Scientist: The binder covers a patch of helix and strand on a winged helix-turn-helix protein.

The target sequence is MSTLNNENLLKPKSQQERVIAVCSDGKYRTLDDIQREIKKRFNQFDTTPAISAKLRETGRLFKYGYVKDKYHKINEKTKKACYYYTLKRVSNERS

The starting nanobody, numbered sequentially along its chain, is DVQLQASGGGSVQAGGSLRLSCVASQNISKFLQLGWYRQVPGSQRERVALIRGGSTSYAGSVEGRFTISRDNAKNSIYLQMNNLKPEDSAVYYCRALSYNIYWGQGTQVTVSS

The two are predicted to dock like this:
């Protein structure tokens, strides 16, 4: 199983690689936070639906060596769930 | 999406035993790894026991006292905990690993001295 190397994560060449680069640092983020971080780091605008779609491509993420983890919190005022995402390395999670 | 339901926690005196159960909403034979983790407030979740394929592994602090098992027909995994110690007190979470990580809701284990 292969993972992206440090150079690919610093200079991602695709939307999938940008999502991996932002989401693989051990922090949990909302889709909006991921979008802002992509803009900040790579000067690219990825819509939140596109980011969500890349996070749902879990078979492809797994081939890159990542598994998705998420959790949610319920906003007390709106009663709506807010989801937080991260990508973890498969090798770390299997050991 | 996979749902995991953990149960079997409770209070017990030191030296006692408990058996935790975790039922999955899908066939557990498809997961790459199944396991139990635990967490005390203020700490990260820590690995307790794993099943991967035909192999099991344990954290050193529980080896010889805890046994993880699975029953594919019941879509369940179990943790038999013997000779419990106060330091085993924690919320225990079952976890399933596939292309995603899935967690159970947790079950509290409290061991009094």
């Amino acid at each position: 199983m292969s993972t992206l190397n440090n150079e690919n994560l610093l200079k991602p060449k695709s939307q999938q690689e940008r999502v991996i680069a932002v989401c693989s640092d051990g922090k949990y983020r909302t889709l909006d936070d991921i979008q802002r971080e992509i803009k900040k780091r790579f000067n690219q605008f990825d819509t939140t639906p596109a980011i969500s779609a890349k996070l749902r491509e879990t078979g492809r993420l797994f081939k890159y060596g990542y598994v998705k983890d998420k959790y949610h919190k319920i906003n007390e005022k709106t009663k709506k769930a807010c989801y937080y995402y991260t990508l973890k390395r498969v090798s770390n999670e299997r050991s | 999406d996979v749902q995991l339901q953990a149960s079997g926690g409770g209070s017990v005196q030191a030296g006692g035993s408990l058996r935790l159960s975790c039922v999955a909403s899908q066939n557990i034979s498809k997961f790459l790894q199944l396991g139990w983790y635990r967490q005390v407030p203020g700490s990260q979740r820590e690995r307790v026991a794993l099943i991967r394929g035909g192999s099991t592994s344990y954290a050193g602090s529980v080896e010889g006292r805890f046994t993880i098992s699975r029953d594919n027909a019941k879509n369940s995994i179990y943790l038999q905990m013997n000779n419990l110690k106060p330091e085993d007190s924690a919320v225990y979470y079952c976890r399933a690993l596939s292309y995603n990580i899935y967690w159970g809701q947790g079950t509290q284990v409290t061991v009094s001295s």

Colleague: All structures and outcomes here are model predictions, untested by experiment.

Scientist: What does the binder mutant R52E/R95A/L97A do?

Colleague: Arg52 in CDR2 hydrogen-bonds to the backbone of the target's Arg94. In CDR3, Arg95 forms a salt bridge with the target's Glu93, and Leu97 rests on Val67, Glu93 and Arg94. Predicted binding is far weaker, with no reliable pose. The alanines remove both charge pairing and packing, though no single mutation can be blamed.

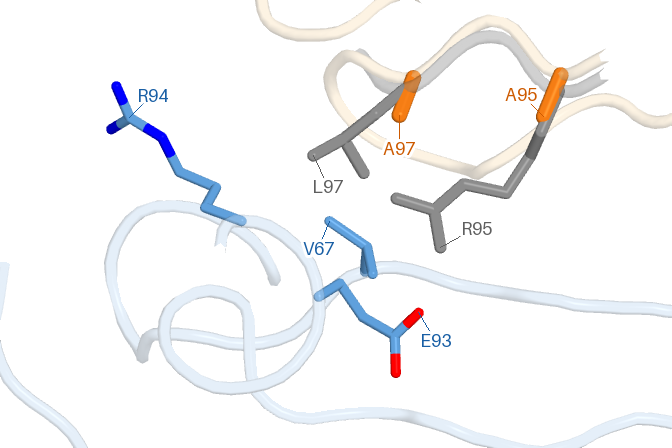
L97A and R95A overlaid on the starting pose near Val67, Glu93 and Arg94, with old side chains gray, new ones orange and target residues blue. Each close-up shows one of several predicted models, with close polar atoms joined by dashes; some don't hold up in repeat predictions, and the text doesn't count them.

Scientist: What about N100H?

Colleague: Asn100 in CDR3 only grazes the target's Thr58 and Lys68. The mutant ranks lower, and its placement is uncertain. Such light contacts explain little, but a rigid ring may fit poorly here.

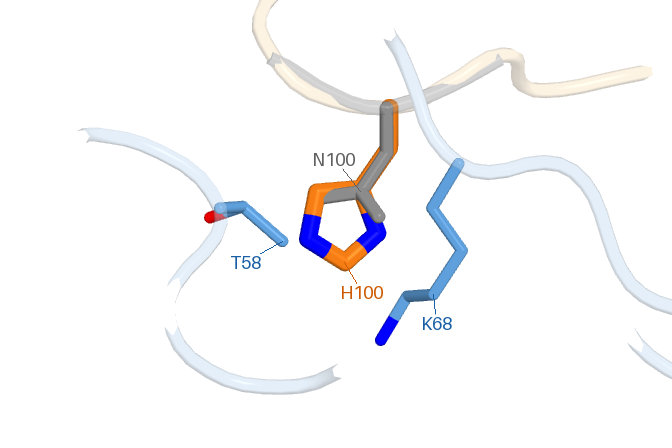
N100H beside the target's Thr58 and Lys68.

Scientist: And I101K, next door?

Colleague: Ile101 lies against the target's Val67, Asp69 and Glu93, and its backbone hydrogen-bonds to that of Lys68. Lysine is expected to hurt badly, leaving no dependable pose. Despite the nearby acids, this spot probably needs nonpolar packing against the strand.

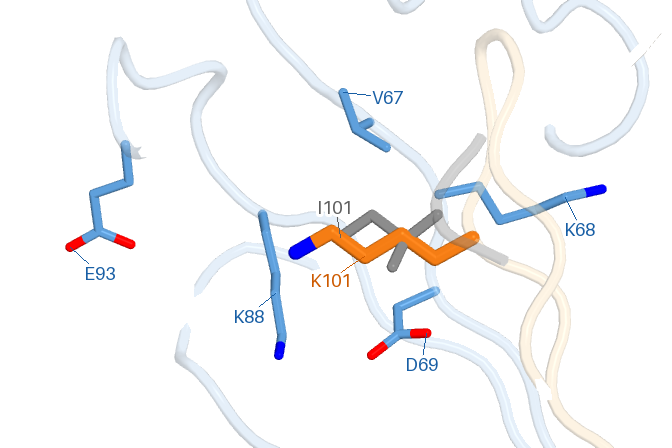
I101K among the target's Val67, Lys68, Asp69 and Glu93.

Scientist: How does R52D/R95K/S98H fare?

Colleague: Arg52 sits close to the target's like-charged Arg94, Arg95 pairs with Glu93, and Ser98 in CDR3 skims Phe62 and Val67. This mutant is superior by the score and becomes the parent sequence. Asp52 forms a salt bridge with Arg94, Lys95 keeps the one with Glu93, and His98 remains peripheral. The binder's Gln33 loses Arg94, and its Leu97 loses Val67. Turning repulsion into attraction plausibly helps, but that mutation is not isolated.

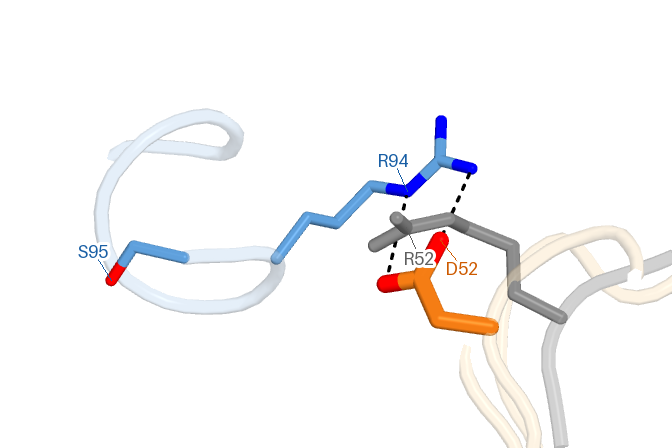
R52D near the target's Arg94 and Ser95.

Scientist: What does L97M change?

Colleague: Leu97 now packs only against the target's Glu93. Predicted binding is stronger, so the mutation is carried forward. Met97 reaches Val67, Glu93 and Arg94, although the binder's Ile101 loses a contact with Lys88. The longer, flexible chain probably spans the gap between strand and helix better.

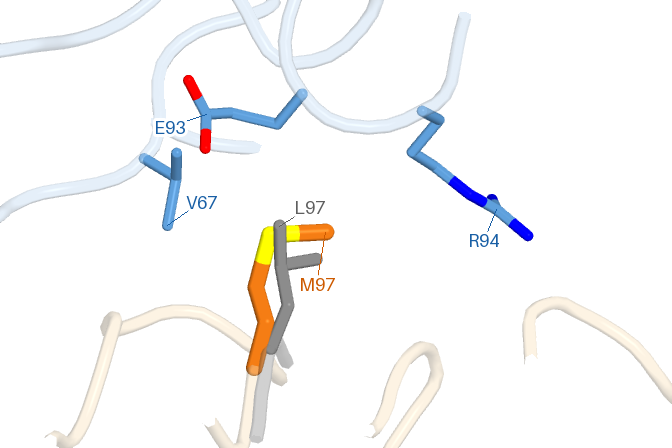
L97M with the target's Val67, Glu93 and Arg94.

Scientist: Take L32W/H98V/I101K.

Colleague: Leu32 in CDR1 leans on the target's Phe62, His98 brushes Phe62 and Val67, and Ile101 lies along the strand. The mutant ranks far lower and has no convincing pose. I101K was damaging alone and may suffice, so we learn little about the other two.

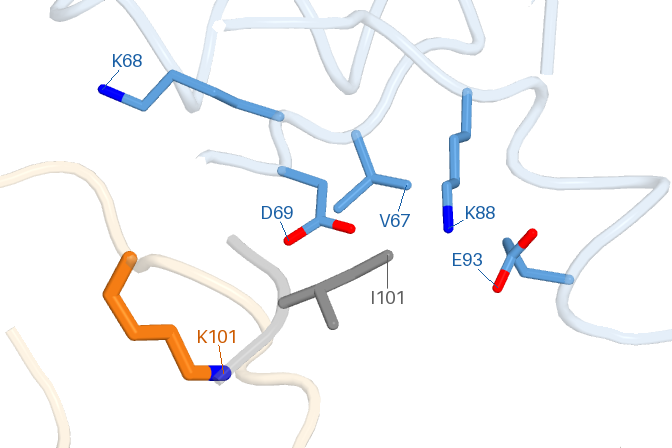
I101K overlaid on the parent pose near Val67, Lys68, Asp69 and Glu93.

Scientist: And reverting with H98S?

Colleague: His98 has only those faint contacts with the target's Phe62 and Val67. The ranking is about the same, and the parent sequence keeps histidine. Serine touches both just as lightly, suggesting that S98H contributed little to the earlier gain.

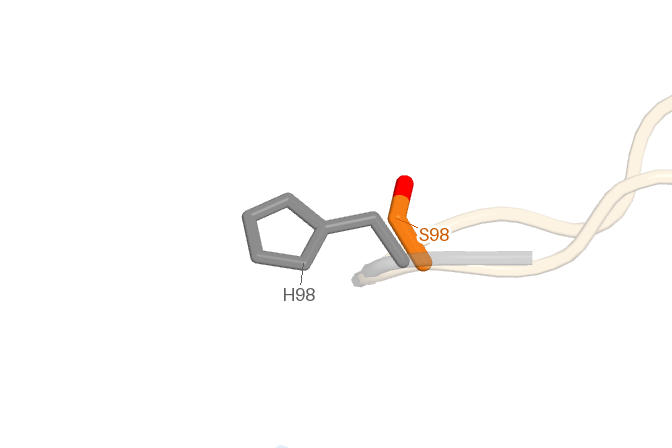
H98S, with no target residue close enough to be drawn.

Scientist: What happens with G53T/M97T/Y99V?

Colleague: Gly53 in CDR2 just reaches the target's Arg94, Met97 spans Val67, Glu93 and Arg94, and Tyr99 in CDR3 covers Thr58, Gly59 and Phe62. The combination is far inferior by the score, and the model cannot place it reliably. Shortening two packing side chains probably leaves gaps, though the individual effects are unresolved.

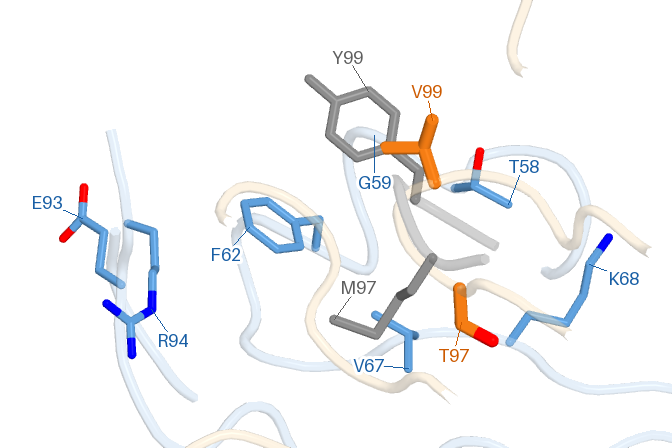
Y99V and M97T near the target's Thr58, Gly59, Phe62, Val67, Glu93 and Arg94.

Scientist: How about L50A/N100P/I101V?

Colleague: Leu50 in CDR2 grazes the target's Glu93, Asn100 skims Thr58, Val67 and Lys68, and Ile101 pairs with the strand. Together the mutations are expected to hurt greatly, and no clear pose emerges. Proline might distort the backbone beside that pairing, and valine offers less packing, but their effects cannot be separated.

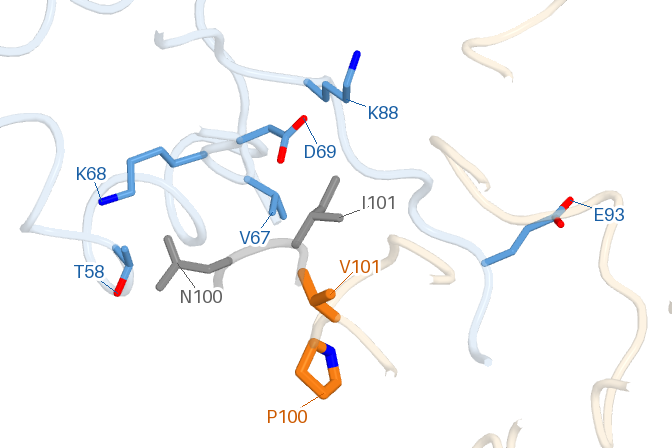
I101V and N100P near the target's Thr58, Val67, Lys68 and Asp69.

Scientist: What does Q33H do?

Colleague: Gln33 in CDR1 hydrogen-bonds to the backbone of the target's Glu93 in this parent sequence. Predicted binding drops sharply. His33 packs on Arg94 without that bond, and the binder's Leu32 loses Phe62. The ring probably cannot reproduce glutamine's reach and geometry.

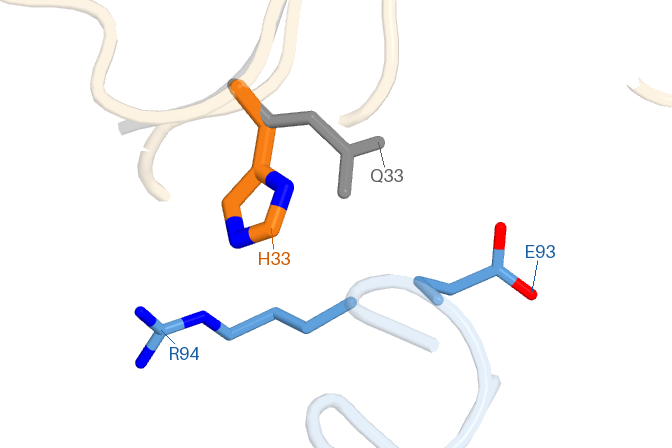
Q33H beside the target's Glu93 and Arg94.

Scientist: And N100M?

Colleague: Asn100 makes only glancing contact with the target's Thr58, Val67 and Lys68. Methionine ranks higher and joins the parent sequence. It packs against Lys68 and Lys70. Lysines have long hydrocarbon stems beneath their charged tips, which likely suit a flexible nonpolar neighbor.

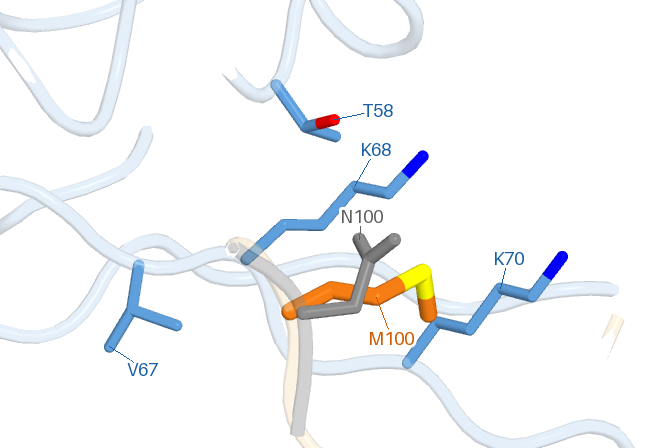
N100M with the target's Thr58, Val67, Lys68 and Lys70.

Scientist: What about D52E/K95I/Y99M?

Colleague: Asp52 and Lys95 form salt bridges with the target's Arg94 and Glu93, respectively, while Tyr99 covers the helix around Gly59. The mutant is much inferior by the score, with no trustworthy pose. Isoleucine cannot pair with an acid and methionine lacks a flat ring, so either might contribute. Glu52 cannot be judged separately.

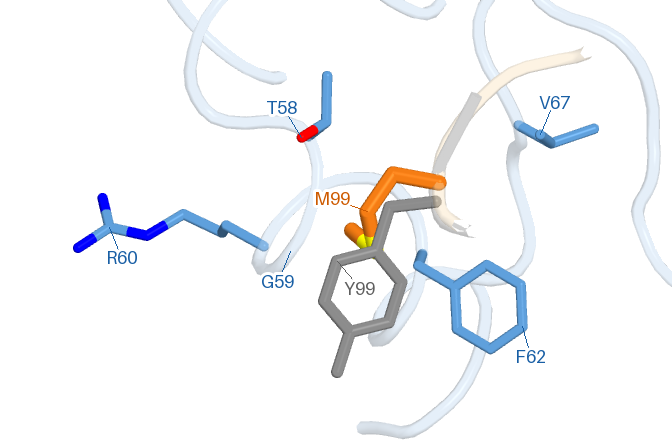
Y99M overlaid on the parent pose near Thr58, Gly59 and Phe62.

Scientist: How does M100W compare?

Colleague: Met100 lies against the target's Lys68 and Lys70. With tryptophan, predicted binding is much weaker. Trp100 contacts Thr58 and Lys68 but not Lys70. Together with the histidine result, this suggests that a slender chain fits better than a ring.

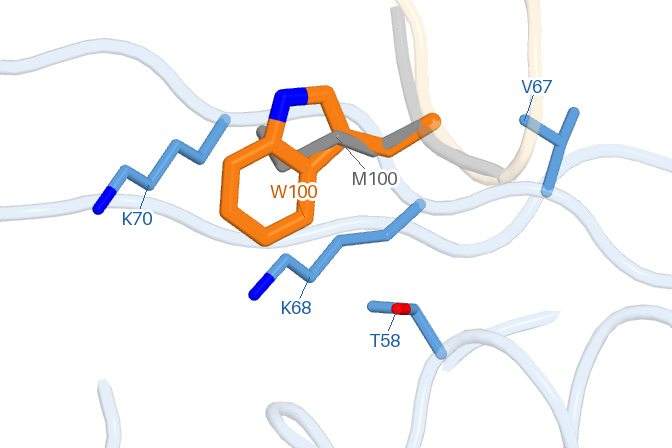
M100W near the target's Thr58, Val67, Lys68 and Lys70.

Scientist: And Q33A/D52E/I101N?

Colleague: Gln33 bonds to the target's Glu93 backbone, Asp52 pairs with Arg94, and Ile101 rests on Val67 and Asp69. This ranks far lower, and its binding mode is unresolved. Alanine removes a hydrogen-bonding side chain and asparagine makes a packing position polar, and either could be responsible.

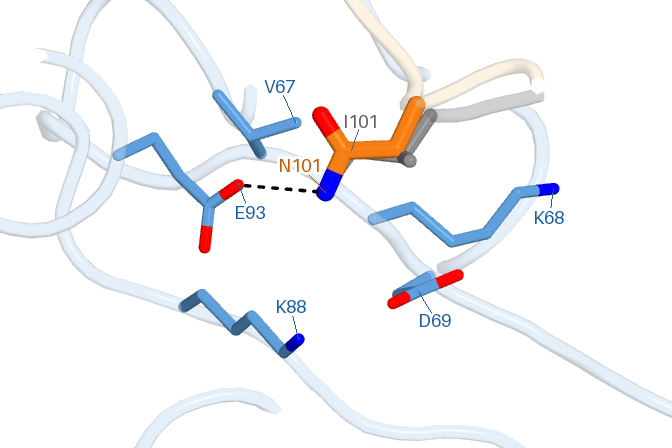
I101N near the target's Val67, Lys68 and Asp69.

Scientist: What does L50F do?

Colleague: Leu50 hardly contacts the target's Glu93. Predicted binding is essentially unchanged, so leucine stays. Phe50 merely brushes Ser95, suggesting that extra bulk finds little to grip at this edge.

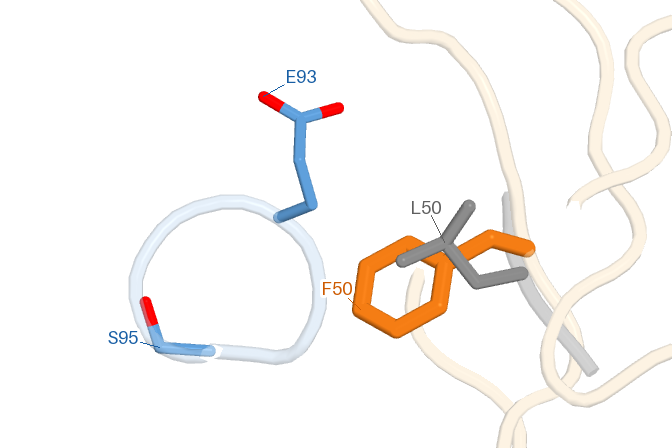
L50F near the target's Glu93 and Ser95.

Scientist: How about I101E?

Colleague: Ile101 packs on the target's Val67 and Asp69 while pairing with the Lys68 backbone. Glutamate is expected to hurt severely, and no credible pose remains. Asp69 may repel it, but since lysine also fared badly, lost nonpolar packing is the likelier shared cause.

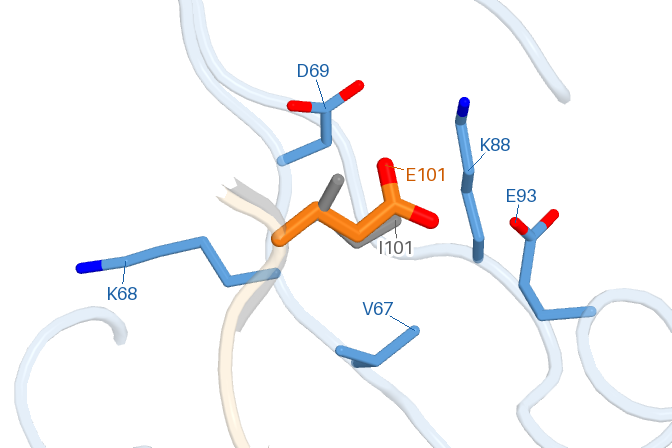
I101E overlaid on the parent pose near Val67, Lys68 and Asp69.

Scientist: And Q33K?

Colleague: Gln33 supplies the hydrogen bond to the target's Glu93 backbone. By the score, lysine is far inferior. It bonds to the Val90 backbone instead and packs on Glu93, while the binder's Met97 loses Arg94. As with histidine, the original bond and a neighboring contact both disappear, so glutamine may help seat the loops.

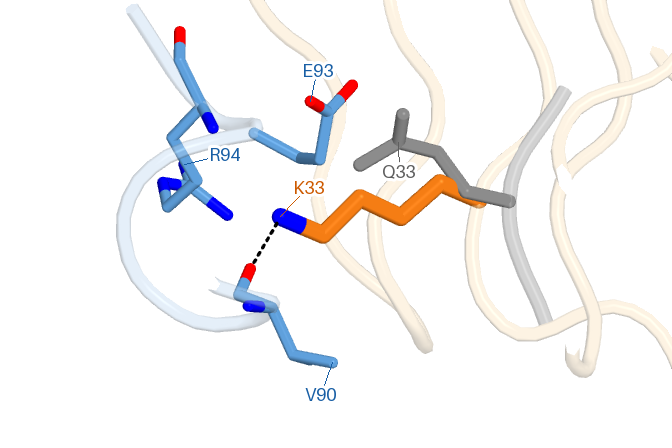
Q33K with the target's Val90, Glu93 and Arg94.

Scientist: What happens with Y99Q?

Colleague: Tyr99 lies over the target's Thr58, Gly59 and Phe62. The mutant ranks much lower and cannot be placed with confidence. Glycine leaves the helix surface open, and a broad ring probably covers it better than the nonaromatic replacements do.

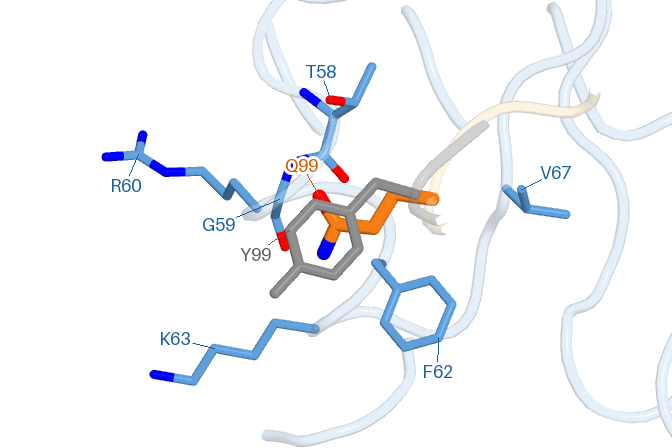
Y99Q near the target's Thr58, Gly59 and Phe62.

Scientist: Which design is best overall?

Colleague: The one carrying R52D/R95K/L97M/S98H/N100M, which ranks far above the start and has a confidently predicted interface.

Its sequence is DVQLQASGGGSVQAGGSLRLSCVASQNISKFLQLGWYRQVPGSQRERVALIDGGSTSYAGSVEGRFTISRDNAKNSIYLQMNNLKPEDSAVYYCKAMHYMIYWGQGTQVTVSS

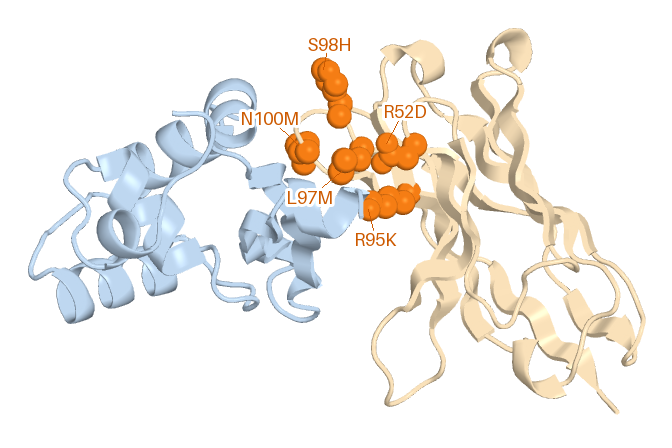
The final complex, with the target pale blue, the binder pale orange and the mutated side chains as orange spheres.

Scientist: So what does this target want from a binder?

Colleague: The predictions favor a nonpolar CDR3 surface: Tyr99 over the target's Thr58, Gly59 and Phe62, Ile101 along the strand at Val67 to Asp69, and flexible methionines at 97 and 100. The binder's Leu32 adds packing on Phe62.

They also favor Gln33 bonding to the target's Glu93 backbone, and complementary charges, with Asp52 facing Arg94 and Lys95 facing Glu93, although neither charge was changed alone. In the framework, Arg47 bonds to the backbone of the target's Asn92, Glu93 and Ser95, and Trp103 to Asp69, but neither was varied.

Binder positions 50 and 98 appear tolerant. The predictions argue against charge at 101, rings at 100, losing the aromatic at 99, and histidine or lysine at 33.